Engineer: The target is a type II toxin-antitoxin system death-on-curing family toxin from Brevibacterium.

Target: MTIVYLGVEDVIRIHDSEERSGVRDRGILESAVEAPKGGFGGQEYYESLIEKAAALMRGLAQGHPFVDGNKRCAWLSAIVFLQLNDVSIVADQKIAAEFVEITVVKNRGSIAEIAGFLNRHQVLS

Starting minibinder: SEKEEFRILFRKFDEVIKKAKKFREEVEESEEGSEEDEERAEVLREELIELILVFPRLRQALESGDPDKFADYAEEIKELLEKLEQ

This is the structural model for those sequences.
């Protein structure tokens, strides 16, 4: 099964749909966008779609590649990535925003914590 | 009702996502695939991203009880779904 990944321009489009503040650091943005494919010695760090989405969210939220709107962009990018791969996540918007702000950013959330949150909110089609 | 309309739109959305994913898989696996098919798959992908971004706004409008925003987002979603189903 081929995974549909987001490119840098996709993430910029997602960000711009919510916030018009621009890119602060393109290198950080590129690194965050490529994080889901990360690996060593031909072995990927993140094997599941949920883990890949968590890597994308963490890179965007913690890396702060945009001037503003990084937390919302991180959430939406993860949701779009998963939805393009036929995985639906449904969470109350205030709960999702609080999770990204507190757990992911303030508390430096791990891939496991983020993946756990996404998995708990997965809806079967 | 708004809740019923949300459910109907979400079902159509889910069907469109699955069809688009299947089409992309067919294009990538086909030895007979053309540049035209690959370009169409990319256009569909870009249009799907637009559609996916509106649904959270529709859900938020439903949950917050904002009928004017719900109607606006529902109409936007209907227009995008019609475009993608062609």
């Amino acid at each position: 099964m081929t995974i549909v990944y987001l490119g840098v321009e996709d993430v910029i489009r997602i960000h711009d749909s919510e916030e018009r503040s621009g890119v602060r650091d393109r290198g950080i943005l590129e690194s965050a966008v490529e994080a889901p494919k990360g690996g060593f010695g031909g072995q990927e760090y993140y094997e599941s779609l949920i883990e890949k989405a968590a890597a994308l969210m963490r890179g965007l939220a913690q890396g702060h590649p945009f001037v503003d709107g990084n937390k919302r962009c991180a959430w939406l990018s993860a949701i779009v990535f998963l939805q393009l791969n036929d995985v639906s996540i449904v969470a109350d918007q205030k709960i999702a925003a609080e999770f990204v702000e507190i757990t992911v950013v303030k508390n430096r959330g791990s891939i496991a914590e983020i993946a756990g949150f996404l998995n708990r909110h997965q809806v079967l089609s | 009702s708004e809740k019923e309309e949300f459910r109907i739109l979400f079902r159509k959305f889910d069907e469109v996502i699955k069809k688009a994913k299947k089409f992309r898989e067919e294009v990538e696996e086909s030895e007979e695939g053309s540049e035209e098919d690959e370009e169409r798959a990319e256009v569909l992908r870009e249009e799907l991203i637009e559609l996916i971004l509106v649904f959270p706004r529709l859900r938020q409008a439903l949950e917050s009880g904002d009928p004017d925003k719900f109607a606006d987002y529902a109409e936007e979603i209907k227009e995008l779904l019609e475009k993608l189903e062609q």

Analyst: All structures and binding outcomes here are computed, not measured.

Engineer: Should Glu50→Asp, in the binder's second helix, be considered a predicted gain in binding?

Analyst: Yes, it gains, and becomes the template. Glu50 has no lasting contact, while Asp50 forms a salt bridge with target Arg13. The shorter side chain probably positions the negative charge better. Binder Lys18 loses touch with target Asp86.

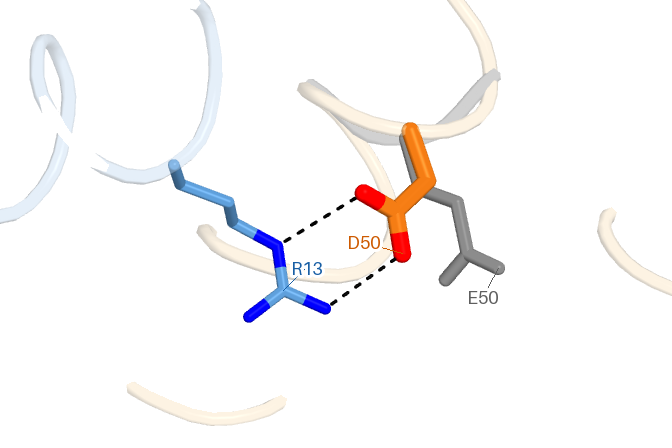
Glu50→Asp beside target Arg13, with the old side chain gray, the new one orange and target residues blue. Throughout, dashed lines are the polar contacts of just the one model drawn; some don't hold up in repeat predictions, and the text doesn't count them.

Engineer: Would Glu28→Leu, Glu46→Tyr and Leu48→Phe together leave binding unaffected?

Analyst: No, predicted binding drops. In the first helix, position 28 loses a faint contact with target Thr2. In the second, Tyr46 rests against target Arg13 without glutamate's salt bridge, and Phe48 loses leucine's packing on target Leu84. No one mutation can be singled out.

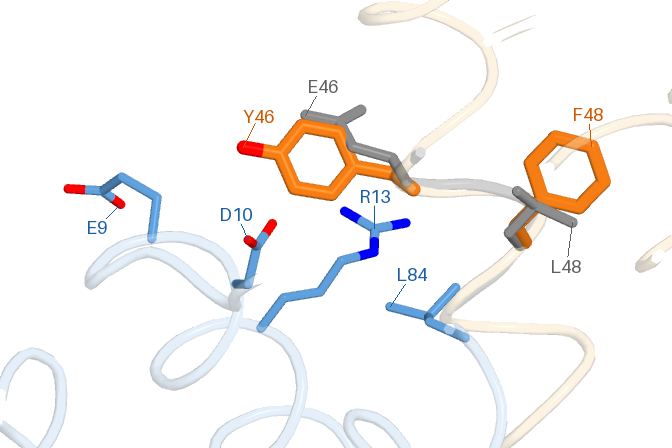
Glu46→Tyr and Leu48→Phe with target Glu9, Asp10, Arg13 and Leu84.

Engineer: Is Glu25→Val, in the first helix, bad news for binding?

Analyst: Neither good nor bad, as modelled. Glu25 only grazes target Thr2, so little seems lost when valine makes no lasting contact.

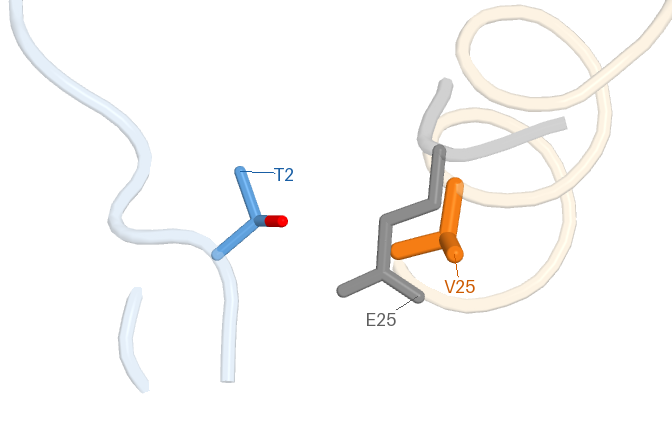
Glu25→Val near target Thr2.

Engineer: What do Phe10→Met, Phe13→Val and Ile52→Thr do to binding?

Analyst: They are predicted to weaken it greatly, leaving no reliable bound arrangement. In the template, first-helix Phe10 brushes target Ser88 and Phe13 leans on target Gln83, while second-helix Ile52 covers target Val80, Gln83 and Leu84. Shrinking these nonpolar side chains together may remove too much packing.

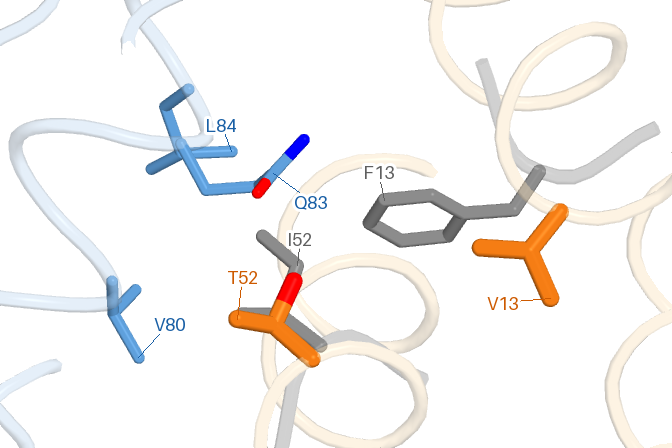
Ile52→Thr and Phe13→Val with target Val80, Gln83 and Leu84.

Engineer: True or false: Ile52→Val, Arg57→His and Arg59→Gln, all in the second helix, strengthen binding.

Analyst: False; computed binding gets weaker. Val52 keeps target Val80 and Gln83 but misses Leu84. Arg57's salt bridge to target Glu18 and hydrogen bond to the Ser17 backbone give way to one histidine hydrogen bond with Glu18. Position 59 trades packing on target Val90 for a hydrogen bond to the Ala91 backbone. Any of these could contribute.

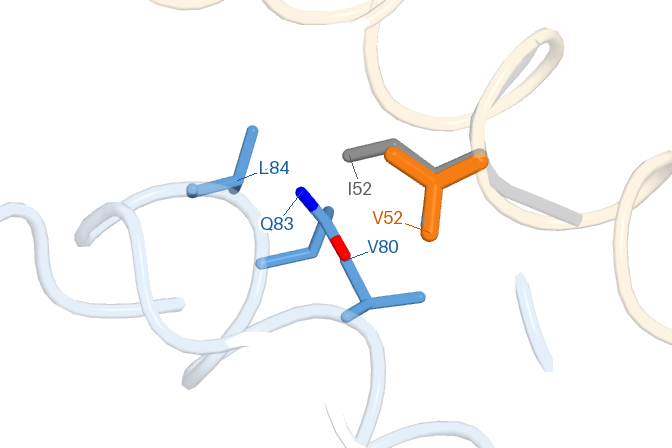
Ile52→Val with target Val80, Gln83 and Leu84.

Engineer: Before I order Ile17→Thr, does it hurt binding?

Analyst: No, it's predicted to be essentially neutral. This first-helix isoleucine only skims target Gln83 and Asp86, and threonine still skims Gln83. Such a peripheral position can apparently accept a polar group.

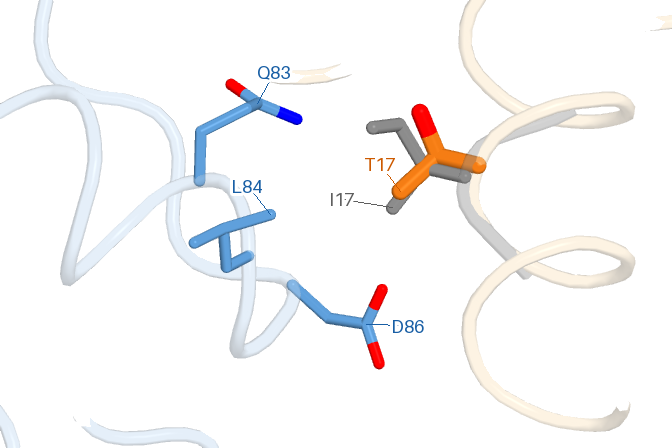
Ile17→Thr with target Gln83, Leu84 and Asp86.

Engineer: Does Gln60→Asn count as a gain-of-binding variant?

Analyst: No, the prediction is neutral. This second-helix position swaps packing against target Gln93 for a hydrogen bond to it, apparently an even trade.

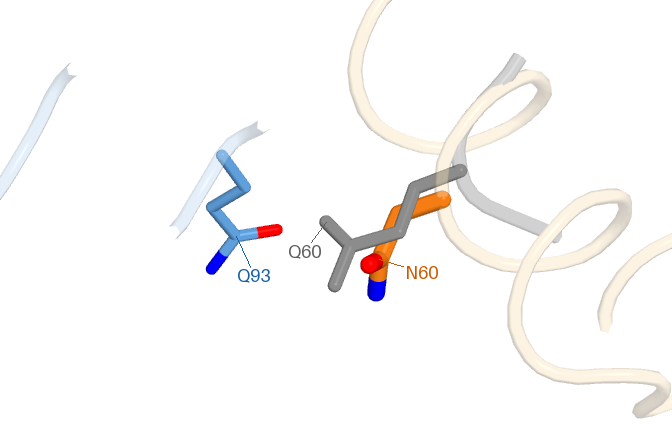
Gln60→Asn beside target Gln93.

Engineer: Is it true that Leu53→Ser leaves binding unaffected?

Analyst: No, binding is expected to drop. From the second helix, Leu53 packs against a nonpolar patch formed by target Ile14, Leu76 and Val80. Small, polar serine reaches only Leu76, probably leaving the patch underfilled.

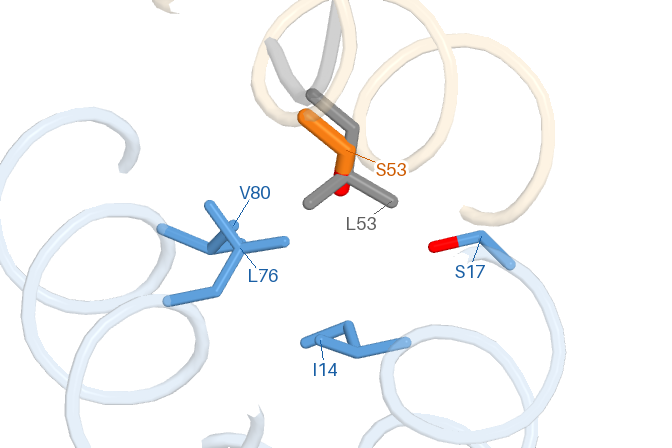
Leu53→Ser with target Ile14, Ser17, Leu76 and Val80.

Engineer: Is Glu46→Lys bad news?

Analyst: Neither good nor bad in the prediction. The salt bridge and packing with target Arg13 go, and lysine just brushes target Asp10 and Arg13. Tolerating a charge reversal suggests this salt bridge contributes little.

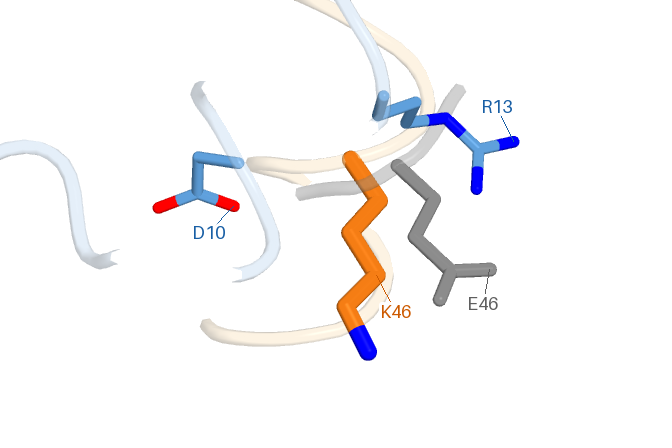
Glu46→Lys with target Asp10 and Arg13.

Engineer: What happens with Glu25→His, Ile49→Lys and Ile52→Thr?

Analyst: Predicted binding weakens sharply, and no dependable docking emerges. Glu25 is marginal, but second-helix Ile49 packs on target Asp10, Ile14 and Val80, next to Ile52 on Val80, Gln83 and Leu84. Burying a charge and a hydroxyl there is plausibly costly, though their effects aren't separated.

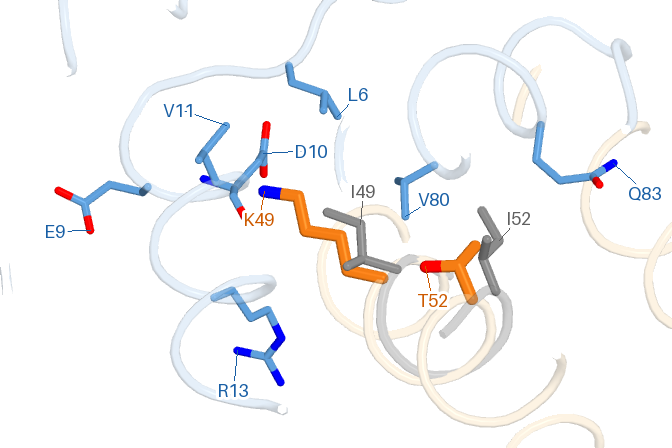
Ile52→Thr and Ile49→Lys, overlaid on the template's pose, with target Leu6, Glu9, Asp10, Val11, Arg13, Val80 and Gln83.

Engineer: True or false: Leu48→Ser, Gln60→Asp and Gln86→Ser strengthen binding.

Analyst: False; modelled binding is essentially unchanged. Ser48 and Asp60 keep only faint contact with target Leu84 and Gln93, respectively, and the binder's terminal residue 86 makes no steady contact either way. New packing may compensate: binder Lys18 meets target Asp86, and binder Lys21 meets target Leu84 and Asn85.

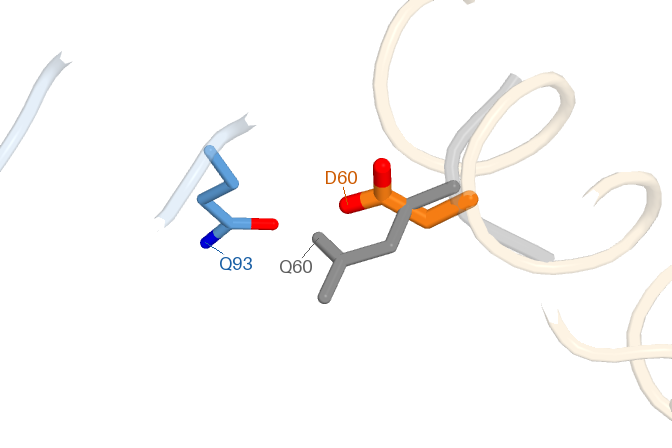
Gln60→Asp beside target Gln93.

Engineer: Before Glu25→Tyr goes on the order sheet, does it hurt?

Analyst: No, it's computed to be about neutral. Like valine, tyrosine loses the slight touch on target Thr2 and finds no replacement, so the position seems to matter little.

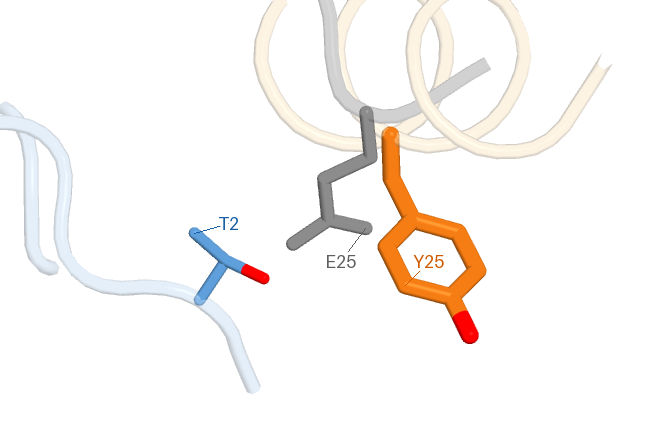
Glu25→Tyr near target Thr2.

Engineer: Should Leu53→Phe be considered a gain?

Analyst: No, it's a large predicted loss, with no trustworthy placement on the target. The ring is probably too bulky for leucine's place among target Ile14, Leu76 and Val80. With serine also falling short, this site seems to need the right size as well as nonpolar character.

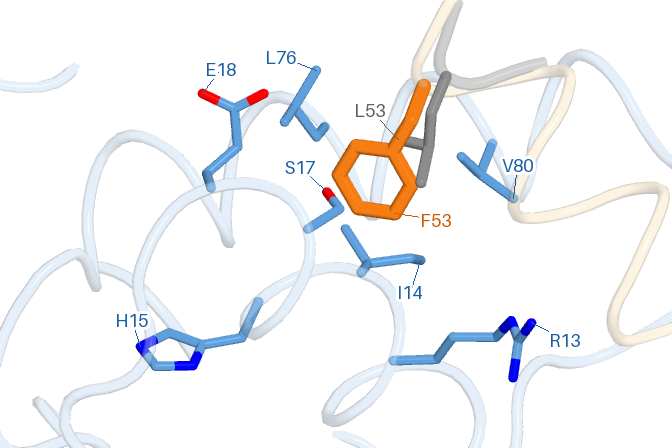
Leu53→Phe, overlaid on the template's pose, with target Arg13, Ile14, His15, Ser17, Glu18, Leu76 and Val80.

Engineer: Would Phe13→Met, Glu29→Asn and Glu46→Thr leave binding as it is?

Analyst: No, predicted binding rises greatly, and this becomes the template. Met13 retains packing on target Gln83, Thr46 packs on target Arg13 without the salt bridge, and first-helix position 29 has no steady contact before or after. Binder Phe10 now packs against target Gln83, Ser88 and Val90. Flexible methionine might let that ring settle in, but no mutation is isolated.

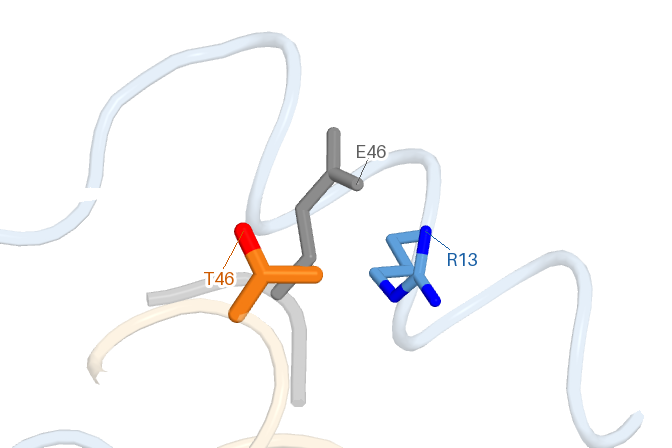
Glu46→Thr beside target Arg13.

Engineer: Is Ile52→Thr alone bad news?

Analyst: Yes, very bad news for predicted binding. Threonine keeps target Val80 and Gln83 but loses Leu84, and its hydroxyl probably suits these nonpolar surroundings poorly. Binder Phe10 also loses target Val90, among other shifts, and new contacts with target Thr2, Val4 and Leu84 elsewhere don't compensate. This mutation may explain much of the loss in both earlier variants containing it.

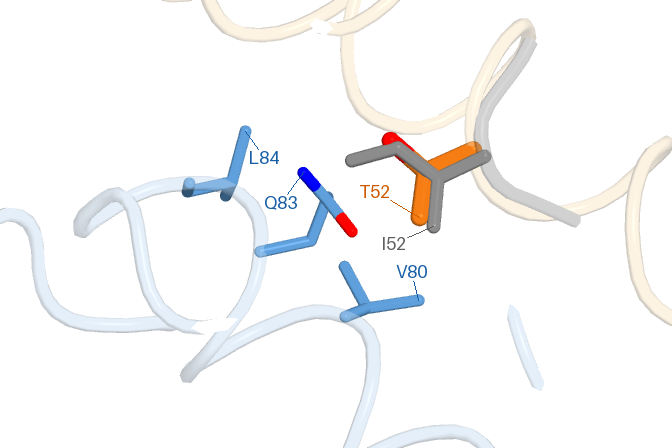
Ile52→Thr with target Val80, Gln83 and Leu84.

Engineer: What does Lys21→His, in the first helix, do?

Analyst: Nothing notable; predicted binding holds steady. Lysine's salt bridge to target Asp86 gives way to hydrogen bonds with Asp86 and the Leu84 backbone, plus packing on target Met1 and Asn85. The extra contacts may merely offset the lost charge pairing.

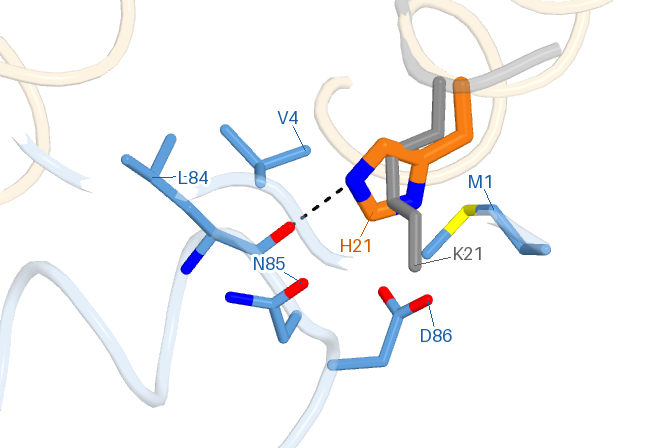
Lys21→His with target Met1, Val4, Leu84, Asn85 and Asp86.

Engineer: True or false: Asp50→Met strengthens binding.

Analyst: False; it is predicted to weaken. Uncharged methionine loses the salt bridge to target Arg13 and makes no lasting contact, while binder Phe10 and Glu63 each lose a contact too. Together with the glutamate result, this suggests a well-placed negative charge matters here.

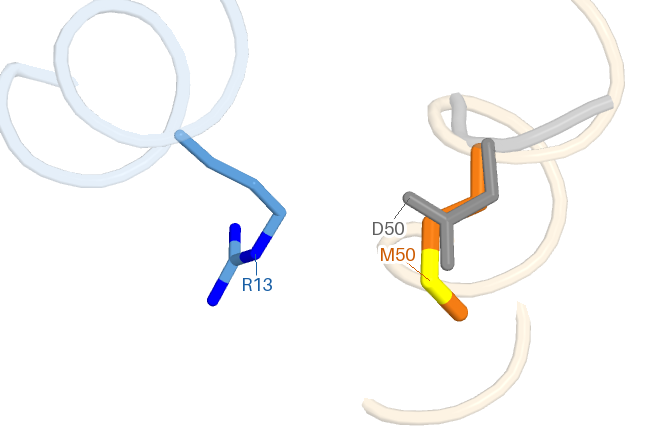
Asp50→Met beside target Arg13.

Engineer: Before I order Arg24→Lys, does it hurt?

Analyst: No, it's expected to be essentially neutral. This first-helix position keeps its positive charge, and neither side chain steadily touches the target.

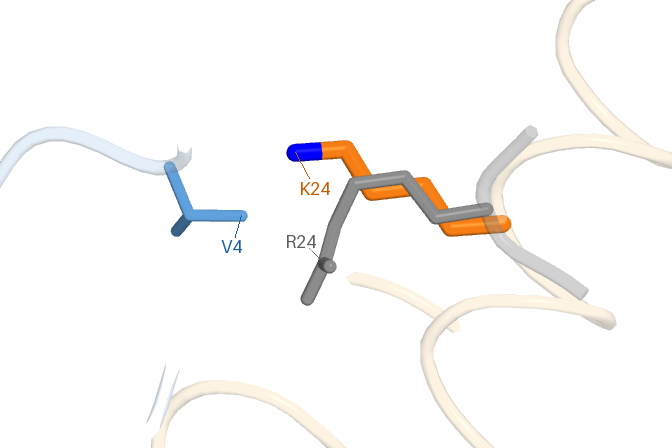
Arg24→Lys near target Val4.

Engineer: Is Asp14→Gln, in the first helix, a gain-of-binding variant?

Analyst: Yes, it gains in the prediction and becomes the template. Asp14 hydrogen-bonds to target Gln83 and Ser88. Glutamine keeps Ser88, hydrogen-bonds to the target's Leu124 backbone and packs on Ser125, although binder Phe10 loses target Gln83. Longer reach probably helps, as may removing a negative charge near target Asp86.

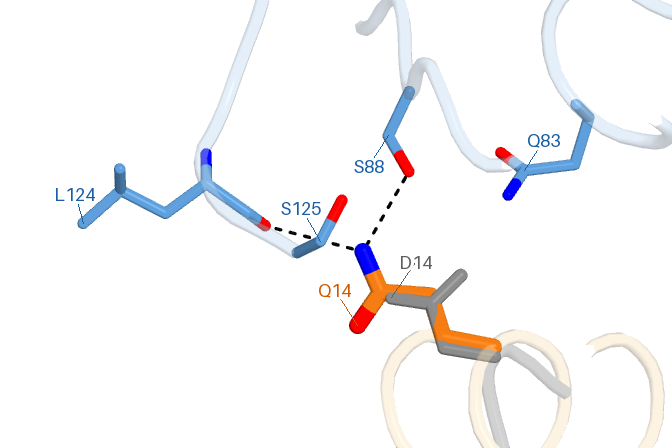
Asp14→Gln with target Gln83, Ser88, Leu124 and Ser125.

Engineer: Which design is best overall?

Analyst: That one, carrying Phe13→Met, Asp14→Gln, Glu29→Asn, Glu46→Thr and Glu50→Asp. It is predicted to bind far better than the start, with a confidently modelled interface.

Final sequence: SEKEEFRILFRKMQEVIKKAKKFREEVENSEEGSEEDEERAEVLRTELIDLILVFPRLRQALESGDPDKFADYAEEIKELLEKLEQ

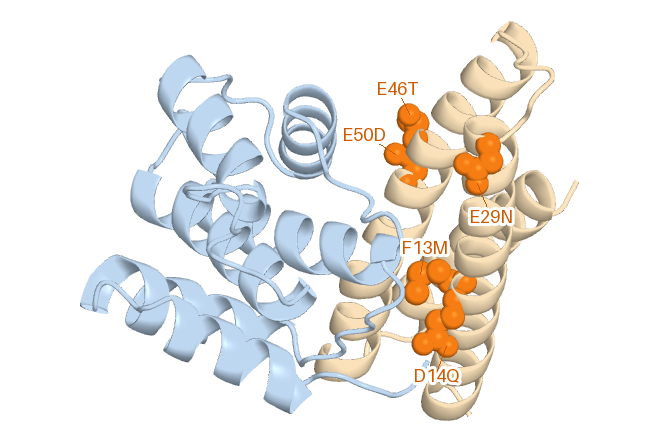
The final complex, with the target pale blue, the binder pale orange and side chains that differ from the start as orange spheres.

Engineer: What does this target want from a binder?

Analyst: The predictions favor a close-fitting aliphatic core on the binder's second helix: Ile49, Ile52 and Leu53 over target Ile14, Leu76, Val80 and Leu84. The evidence is clearest at 52 and 53, since 49 changes only in combination.

Around that core, they favor aspartate at binder position 50 for target Arg13, and glutamine at 14 for target Ser88 and the C-terminal tail. The best design also packs Phe10 on target Ser88 and Val90, Met13 on target Gln83 and Thr46 on target Arg13. Its Arg45, Arg57 and Arg59 pair with target Asp10, Glu18 and Asp92, respectively, though the individual worth of these contacts is untested.

Binder positions 17, 21, 24, 25 and 60 tolerate the substitutions tried. The predictions argue against polar or charged side chains in the core, a much smaller or bulkier residue at 53, and giving up the salt bridge at 50.